# Substitutions in a minibinder against a Spirochaetota cupin domain

The target is the (S)-ureidoglycine aminohydrolase cupin domain-containing protein from Spirochaetota, or possibly one domain of it.

Target sequence: MKNYSIDFESQKWIGSIPGLQFKEWIIEDKKVRLVEFSDSLNEEEWCQKGHLGYVLEGRAKVVFSQGIEVLFQAGDMICIPAGVKDQHKTEIKKGEKALILFFDSL

Starting binder sequence: MSRLQRLLQRALRALRRIAENADELYERYRRARAAAGGGEEDEEDYRRYRRLVRNRAREMSDNVAELLRRESQS

Here is the predicted structure of the unmutated complex.
């Protein structure tokens, strides 16, 4: 039935690939994802999805296929357009983690 | 209060400040441009960008506030 409350701590993490796990919620017309990146992250393909996010803890380096690198750290807002032009991979420095909120349209 | 809840409350405050500062900075920029008699093309693009950032930050903050409202221990 309707869920009037959420227990963030008891909700299980969903793992998609090594070094990436998340929790997600549907709020209005958005999917809000709490994503944890770790240093075992090794993306094989370029991501072409757009991202709207906010870094809660740590830092993550985003490498774009054209050679540009951007370091996002706690307190930074992320806005990456979708498409091949801005395709990217995320890197986490050895021994570090990053915790990021993402806001996806449904 | 859990650690994640504290992080989300911090994010909520930060996103609200981004939205507020974008509006304030935009008004300061607008007044300064008018006083200097500046051109309109670069100003129009800047204004559109500032509105986009403000709207996104406000939307994000609303979503975080709703998550916090649904927290079973809050």
């Amino acid at each position: 039935m309707k869920n009037y409350s959420i227990d963030f701590e008891s909700q299980k993490w969903i793992g998609s690939i090594p070094g990436l796990q998340f929790k997600e919620w549907i709020i209005e017309d958005k999917k809000v994802r709490l994503v944890e990146f770790s240093d075992s992250l090794n993306e094989e393909e370029w991501c072409q999805k757009g991202h709207l996010g906010y870094v809660l803890e740590g830092r993550a380096k985003v490498v774009f296929s054209q050679g540009i690198e951007v370091l996002f750290q706690a307190g930074d807002m992320i806005c990456i357009p979708a498409g091949v032009k801005d395709q990217h991979k995320t890197e986490i420095k050895k021994g570090e983690k990053a915790l990021i909120l993402f806001f996806d349209s449904l | 209060m859990s650690r994640l809840q504290r992080l989300l409350q911090r994010a909520l405050r930060a996103l609200r400040r981004i939205a507020e500062n974008a509006d304030e900075l935009y008004e300061r920029y607008r007044r300064a441009r008018a006083a200097a008699g500046g051109g309109e093309e670069d100003e129009e693009d800047y204004r559109r960008y500032r509105r986009l950032v403000r709207n996104r930050a406000r939307e994000m903050s609303d979503n975080v506030a709703e998550l916090l409202r649904r927290e079973s221990q809050s």

All structures and effects on binding described here come from a structure prediction model, and are presumably sensible estimates rather than measurements.

## The helices and the target surface from L52 to E57

Round 1 combines L to Y at binder position 7 with L to T at position 68, and the pair is predicted to be very harmful. In the starting design, which serves as the template, L7 on the first helix rests against target E57, while L68 on the second grazes target F8. The variant cannot be placed reliably on the target. A bulky ring at 7 or a polar, β-branched residue at 68 could be responsible, and neither is kept.

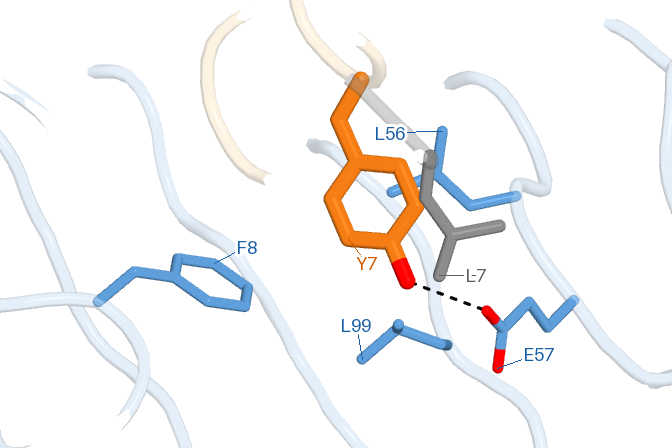
L to Y at binder position 7 beside target F8, L56, E57 and L99, with the old side chain in gray, the new one in orange and target residues in blue. Dashes in these pictures mark polar contacts in a single prediction; some don't hold up in repeat predictions, and the text doesn't count them.

Round 2 makes two substitutions in the second helix, R to P at position 56 and M to I at position 60. Together they are predicted to diminish binding sharply. Binder R56 lies against target L52, and binder M60 reaches across target L52, G53, Y54, M77 and F103. No dependable complex emerges for the variant. Proline tends to break helices and isoleucine lacks methionine's reach, so either could account for the loss.

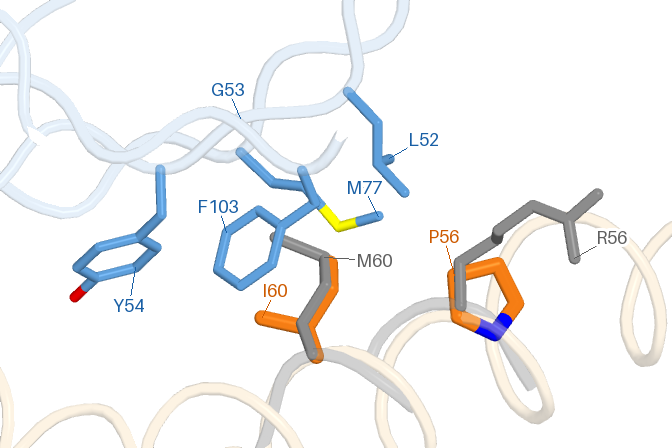
R to P at position 56 and M to I at position 60, overlaid on the template's pose, with target L52, G53, Y54, M77 and F103.

In round 3, R to Q at position 28 is predicted to be strongly harmful. This first-helix residue has no consistent contact with the target, yet the variant's placement becomes uncertain. The contacts do not explain the result, which is a reason for caution in interpreting other large losses from this template.

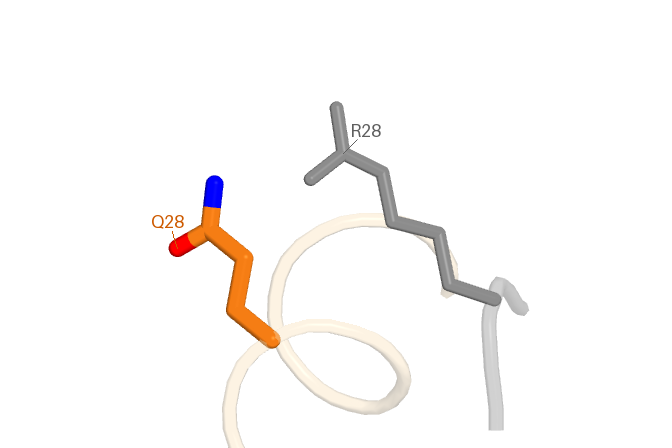
R to Q at position 28, overlaid on the template's pose, with no target residue near enough to draw.

Round 4 tries M to Q at position 60, and predicted binding diminishes greatly. The broad contact of methionine with target L52, G53, Y54, M77 and F103 gives way to a poorly defined complex. Glutamine is similar in length but ends in a polar amide, which is costly to bury. Taken with round 2, this suggests that the site prefers a side chain that is both long and nonpolar. The template retains M60.

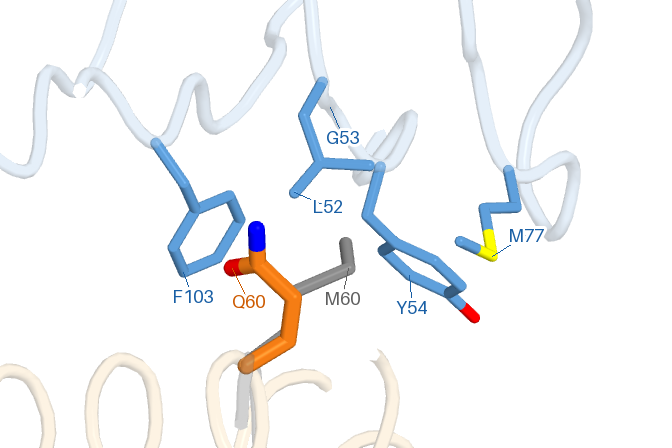
M to Q at position 60, superimposed on the template's pose among target L52, G53, Y54, M77 and F103.

## The binder's ends and helical faces

The substitution in round 5, S to E at position 72, is predicted to be harmless, with no clear benefit. In the binder's C-terminal tail, S72 forms a backbone hydrogen bond with the backbone of target I6. The glutamate holds no lasting contact, while binder N63 gains one with target V32. The tail's hydrogen bond thus seems dispensable, and the template is unchanged.

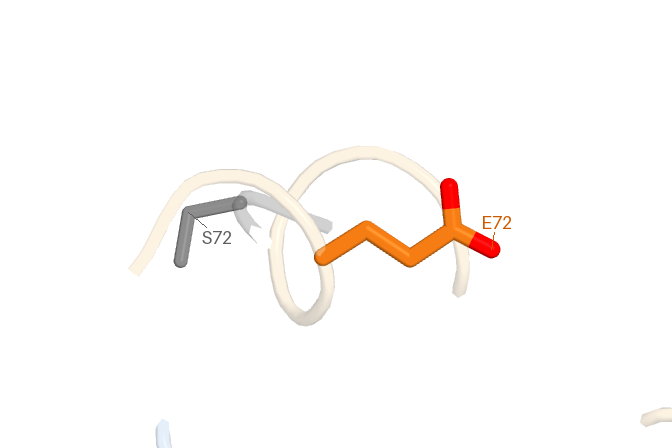
S to E at position 72, with the old binder laid onto the new pose and no target residue within drawing range.

Round 6 introduces L to I at position 7, which is predicted to diminish binding severely. Leucine lies against target E57, whereas the isoleucine variant finds no trustworthy placement. The two residues are isomers, so shape is a likelier cause than size. A preference for leucine's shape would also fit round 1, although that variant carries a second substitution. L7 stays.

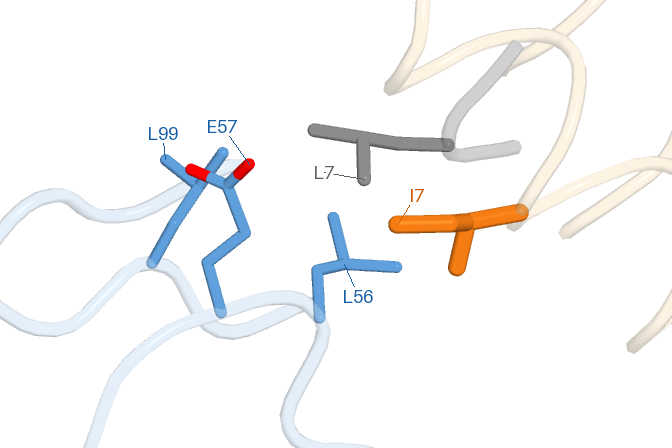
L to I at position 7, overlaid on the template's pose, with target L56, E57 and L99.

With E to W at position 66, round 7 leaves predicted binding about where it is. Both side chains lean from the second helix onto target I27, and in the variant binder R70 loses its own contact with that residue. The large ring may simply redistribute packing around target I27, and it is not adopted.

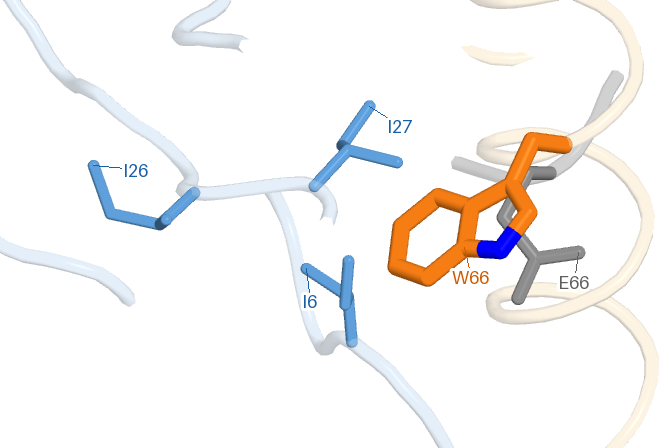
E to W at position 66, near target I6, I26 and I27.

Round 8, A to V at position 57, is predicted to be neutral. Alanine on the second helix only brushes target M77, while valine sits firmly against it, and binder N63 also meets target V32. There appears to be room for a larger side chain here, but filling it brings no evident advantage, so the template keeps alanine.

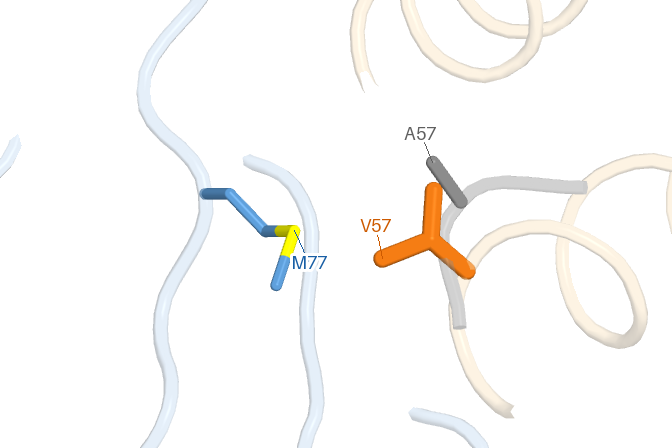
A to V at position 57, beside target M77.

In round 9, S to Y at position 2 is predicted to do considerable harm. The serine, just ahead of the first helix, touches target E9 and hydrogen-bonds to it. With tyrosine, the binder has no well-determined position. Tyrosine also has a hydroxyl, but holds it much farther from the backbone, perhaps too far to make the same bond. Serine is retained.

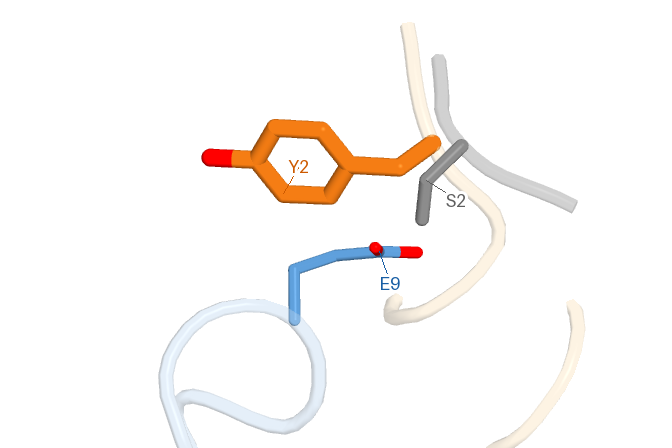
S to Y at position 2, beside target E9.

Round 10 changes A to I at position 11, and predicted binding falls steeply. Alanine on the first helix sits against target Y54, and the variant yields no reliable arrangement. A methyl group probably lets the helix approach the ring closely, where a larger side chain would hold it away. The substitution is discarded.

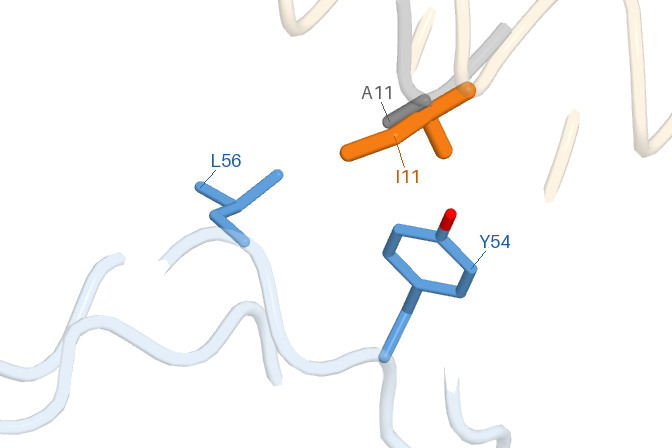
A to I at position 11, superimposed on the template's pose, with target Y54 and L56.

## The second helix near target I27 and F8

Round 11 substitutes N to I at position 63 and is predicted to boost binding. Asparagine contacts target F103, and isoleucine keeps that contact while extending to target I27 and K30. A hydrocarbon side chain plausibly suits these strand residues, including the aliphatic stem of the lysine, better than an amide does. Elsewhere, binder S74 comes against target D7, while binder S2 and L8 lose their packing with target E9 and L101, respectively. This variant becomes the template.

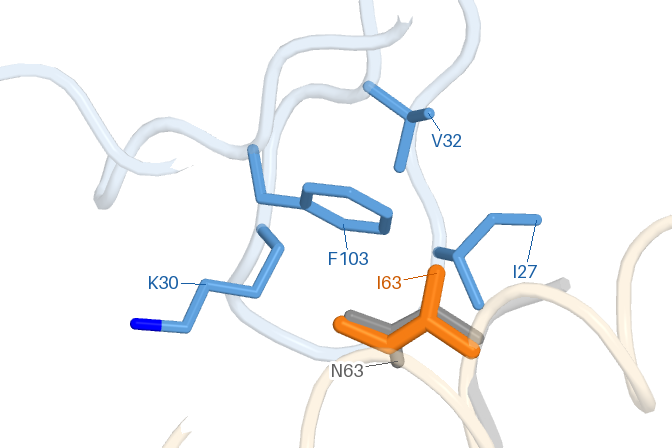
N to I at position 63, among target I27, K30, V32 and F103.

In round 12, E to M at position 71 is predicted to be helpful. The glutamate, near the end of the second helix, lies against target F8 but brings its negative charge close to target D7. Methionine preserves the contact with the ring and carries no charge, so relief of repulsion is a likely explanation. The gain comes even though binder L8 no longer packs against target F8, binder L67 leaves target W25, and binder R70 loses its backbone hydrogen bond to target I6. M71 joins I63 in the template.

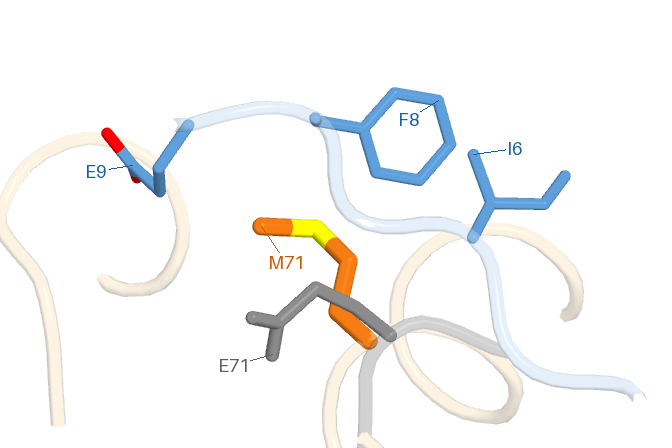
E to M at position 71, with target I6, F8 and E9.

## The first helix and the aromatic patches at target Y54 and W25

Round 13 applies R to Q at position 28 to the current template, where it is predicted to be harmless. Neither residue engages the target consistently, and the substitution is not carried forward. The contrast with round 3 suggests that the starting complex is marginal and easily unsettled, whereas the one with I63 and M71 is more robust. An outcome can therefore depend on the background in which a substitution is made.

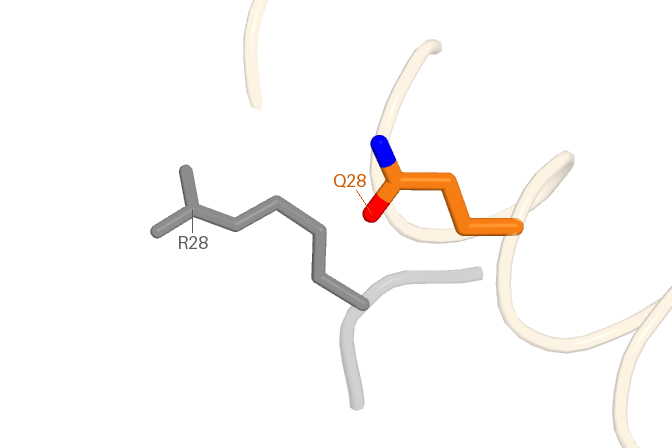
R to Q at position 28, with the old binder laid onto the new pose and no target residue close enough to show.

Round 14 pairs L to A at position 8 with A to E at position 11, a combination predicted to diminish binding greatly. In this template, binder L8 only skims target L56 and L101, and binder A11 rests on target Y54. The variant has no convincing placement. Glutamate adds bulk and charge where isoleucine also fares badly, consistent with a need for a small residue at 11. However, the loss of leucine may contribute as well, and the template stands.

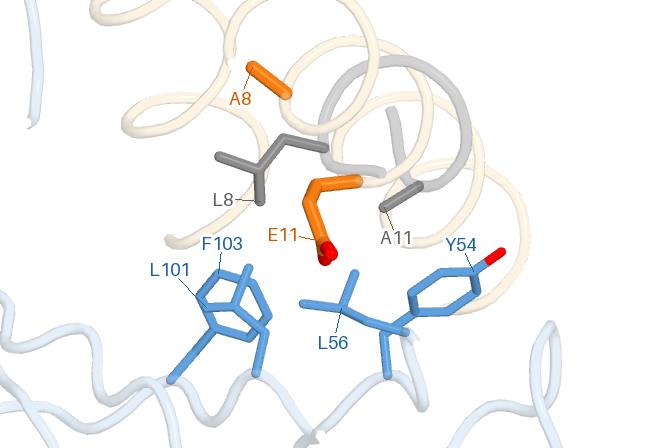
L to A at position 8 and A to E at position 11, with target Y54, L56, L101 and F103.

Round 15 brings together R to K at position 10 and L to I at position 67, and the pair is predicted to boost binding. On the first helix, lysine makes the same glancing contact with target Y54 as arginine. On the second, isoleucine keeps leucine's contacts with target F8 and I27 and recovers the one with W25. Binder E59 and I63 also reach target L106, while binder L4 parts from target L34. The contacts point toward a better fit at 67, but neither substitution is tested alone, so the credit belongs to the pair. Both enter the template.

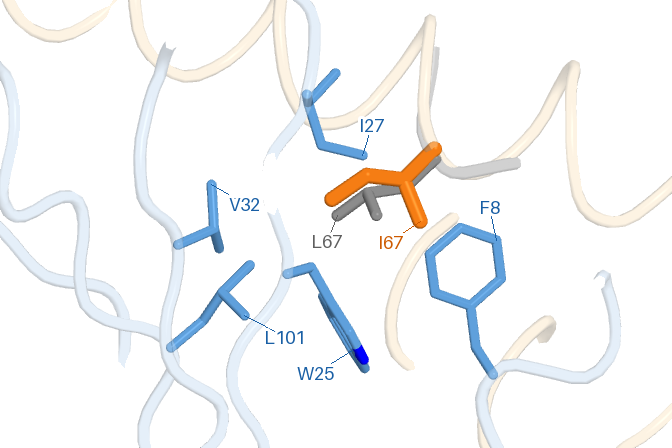
L to I at position 67, among target F8, W25, I27, V32 and L101.

For A to D at position 14, in round 16, the prediction is essentially no change in binding. Aspartate maintains alanine's packing against target Y54 and adds a hydrogen bond to it, and binder K10 also bonds to that tyrosine. The cost of drawing charged groups out of water may cancel what these bonds provide. Alanine remains in the template.

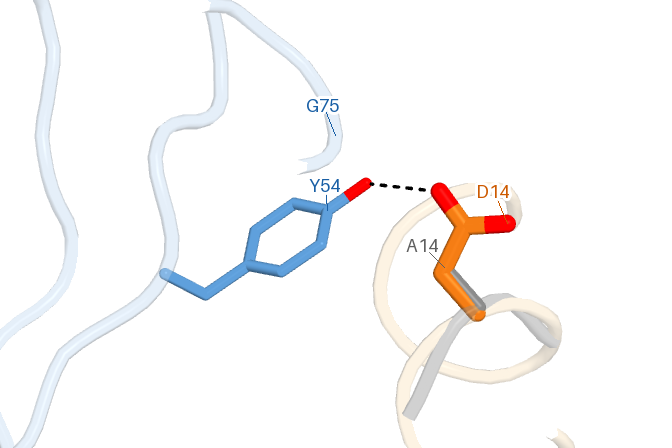
A to D at position 14, near target Y54 and G75.

Round 17 tests A to L at position 34, which is predicted to be neither helpful nor harmful. The position lies far along the first helix, and neither side chain makes a persistent contact with the target. The added hydrophobic surface presumably has no partner there, and leucine is not kept.

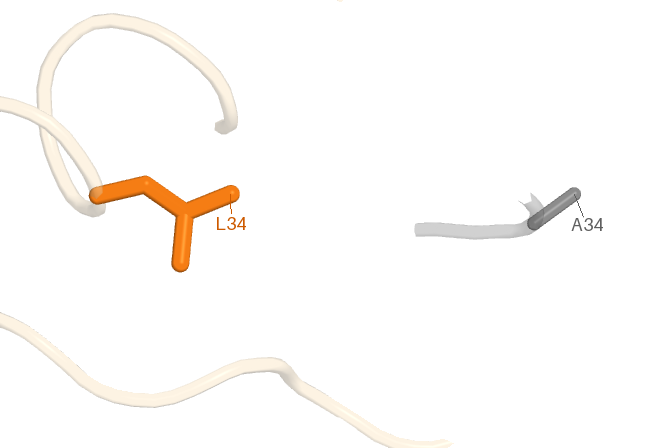
A to L at position 34, with the old binder laid onto the new pose and no target residue near enough to appear.

## The interface as a whole

The best design is the template from round 15, which is predicted to bind far better than the starting design. It carries R to K at position 10, N to I at position 63, L to I at position 67 and E to M at position 71.

Final binder sequence: MSRLQRLLQKALRALRRIAENADELYERYRRARAAAGGGEEDEEDYRRYRRLVRNRAREMSDIVAEILRRMSQS

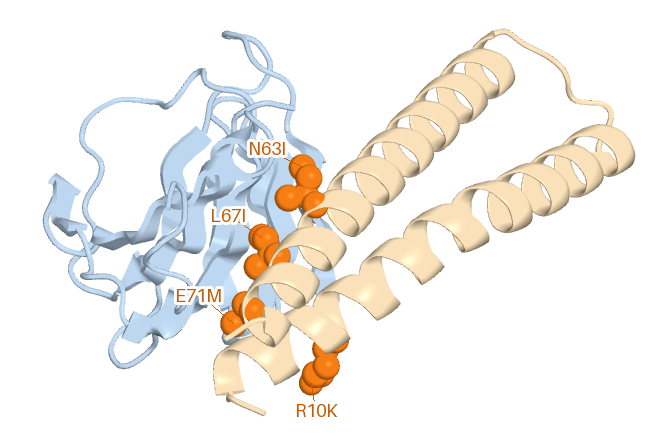
The whole final complex, with the target in pale blue, the binder in pale orange and the side chains that differ from the start as orange spheres.

The final complex is modelled with confidence, and the predictions favor a largely nonpolar face along the binder's second helix. Position 60 suits a long, flexible hydrophobic residue, with methionine covering target L52, G53, M77 and F103. Isoleucine at 63 spans target I27, K30, F103 and L106, and binder V64 also meets target F103. Isoleucine at 67, favored in combination with K10, lies against target F8, W25 and I27. Position 71 does better with uncharged methionine against target F8 than with an acid near target D7.

At the binder's N-terminus and along its first helix, the predictions favor keeping the existing contacts. A small polar residue at 2 hydrogen-bonds to target E9, binder R3 forms a salt bridge with target E57, and leucine at 7 fits against target L56 and E57. Binder A11, A14 and L15 surround target Y54, with position 11 apparently needing to stay small.

The substitutions to avoid are larger residues at 11, a polar or β-branched residue at 60, proline within the second helix, tyrosine at 2, and tyrosine or isoleucine at 7. These warnings rest on paired substitutions or on a seemingly fragile starting design, so they are tentative. Extra bulk at 34, 57 or 66 and added hydrogen bonds to target Y54 bring no predicted benefit. What the predictions favor most clearly is nonpolar coverage of the target surface from F103 past I27 to F8, with negative charge kept away from target D7.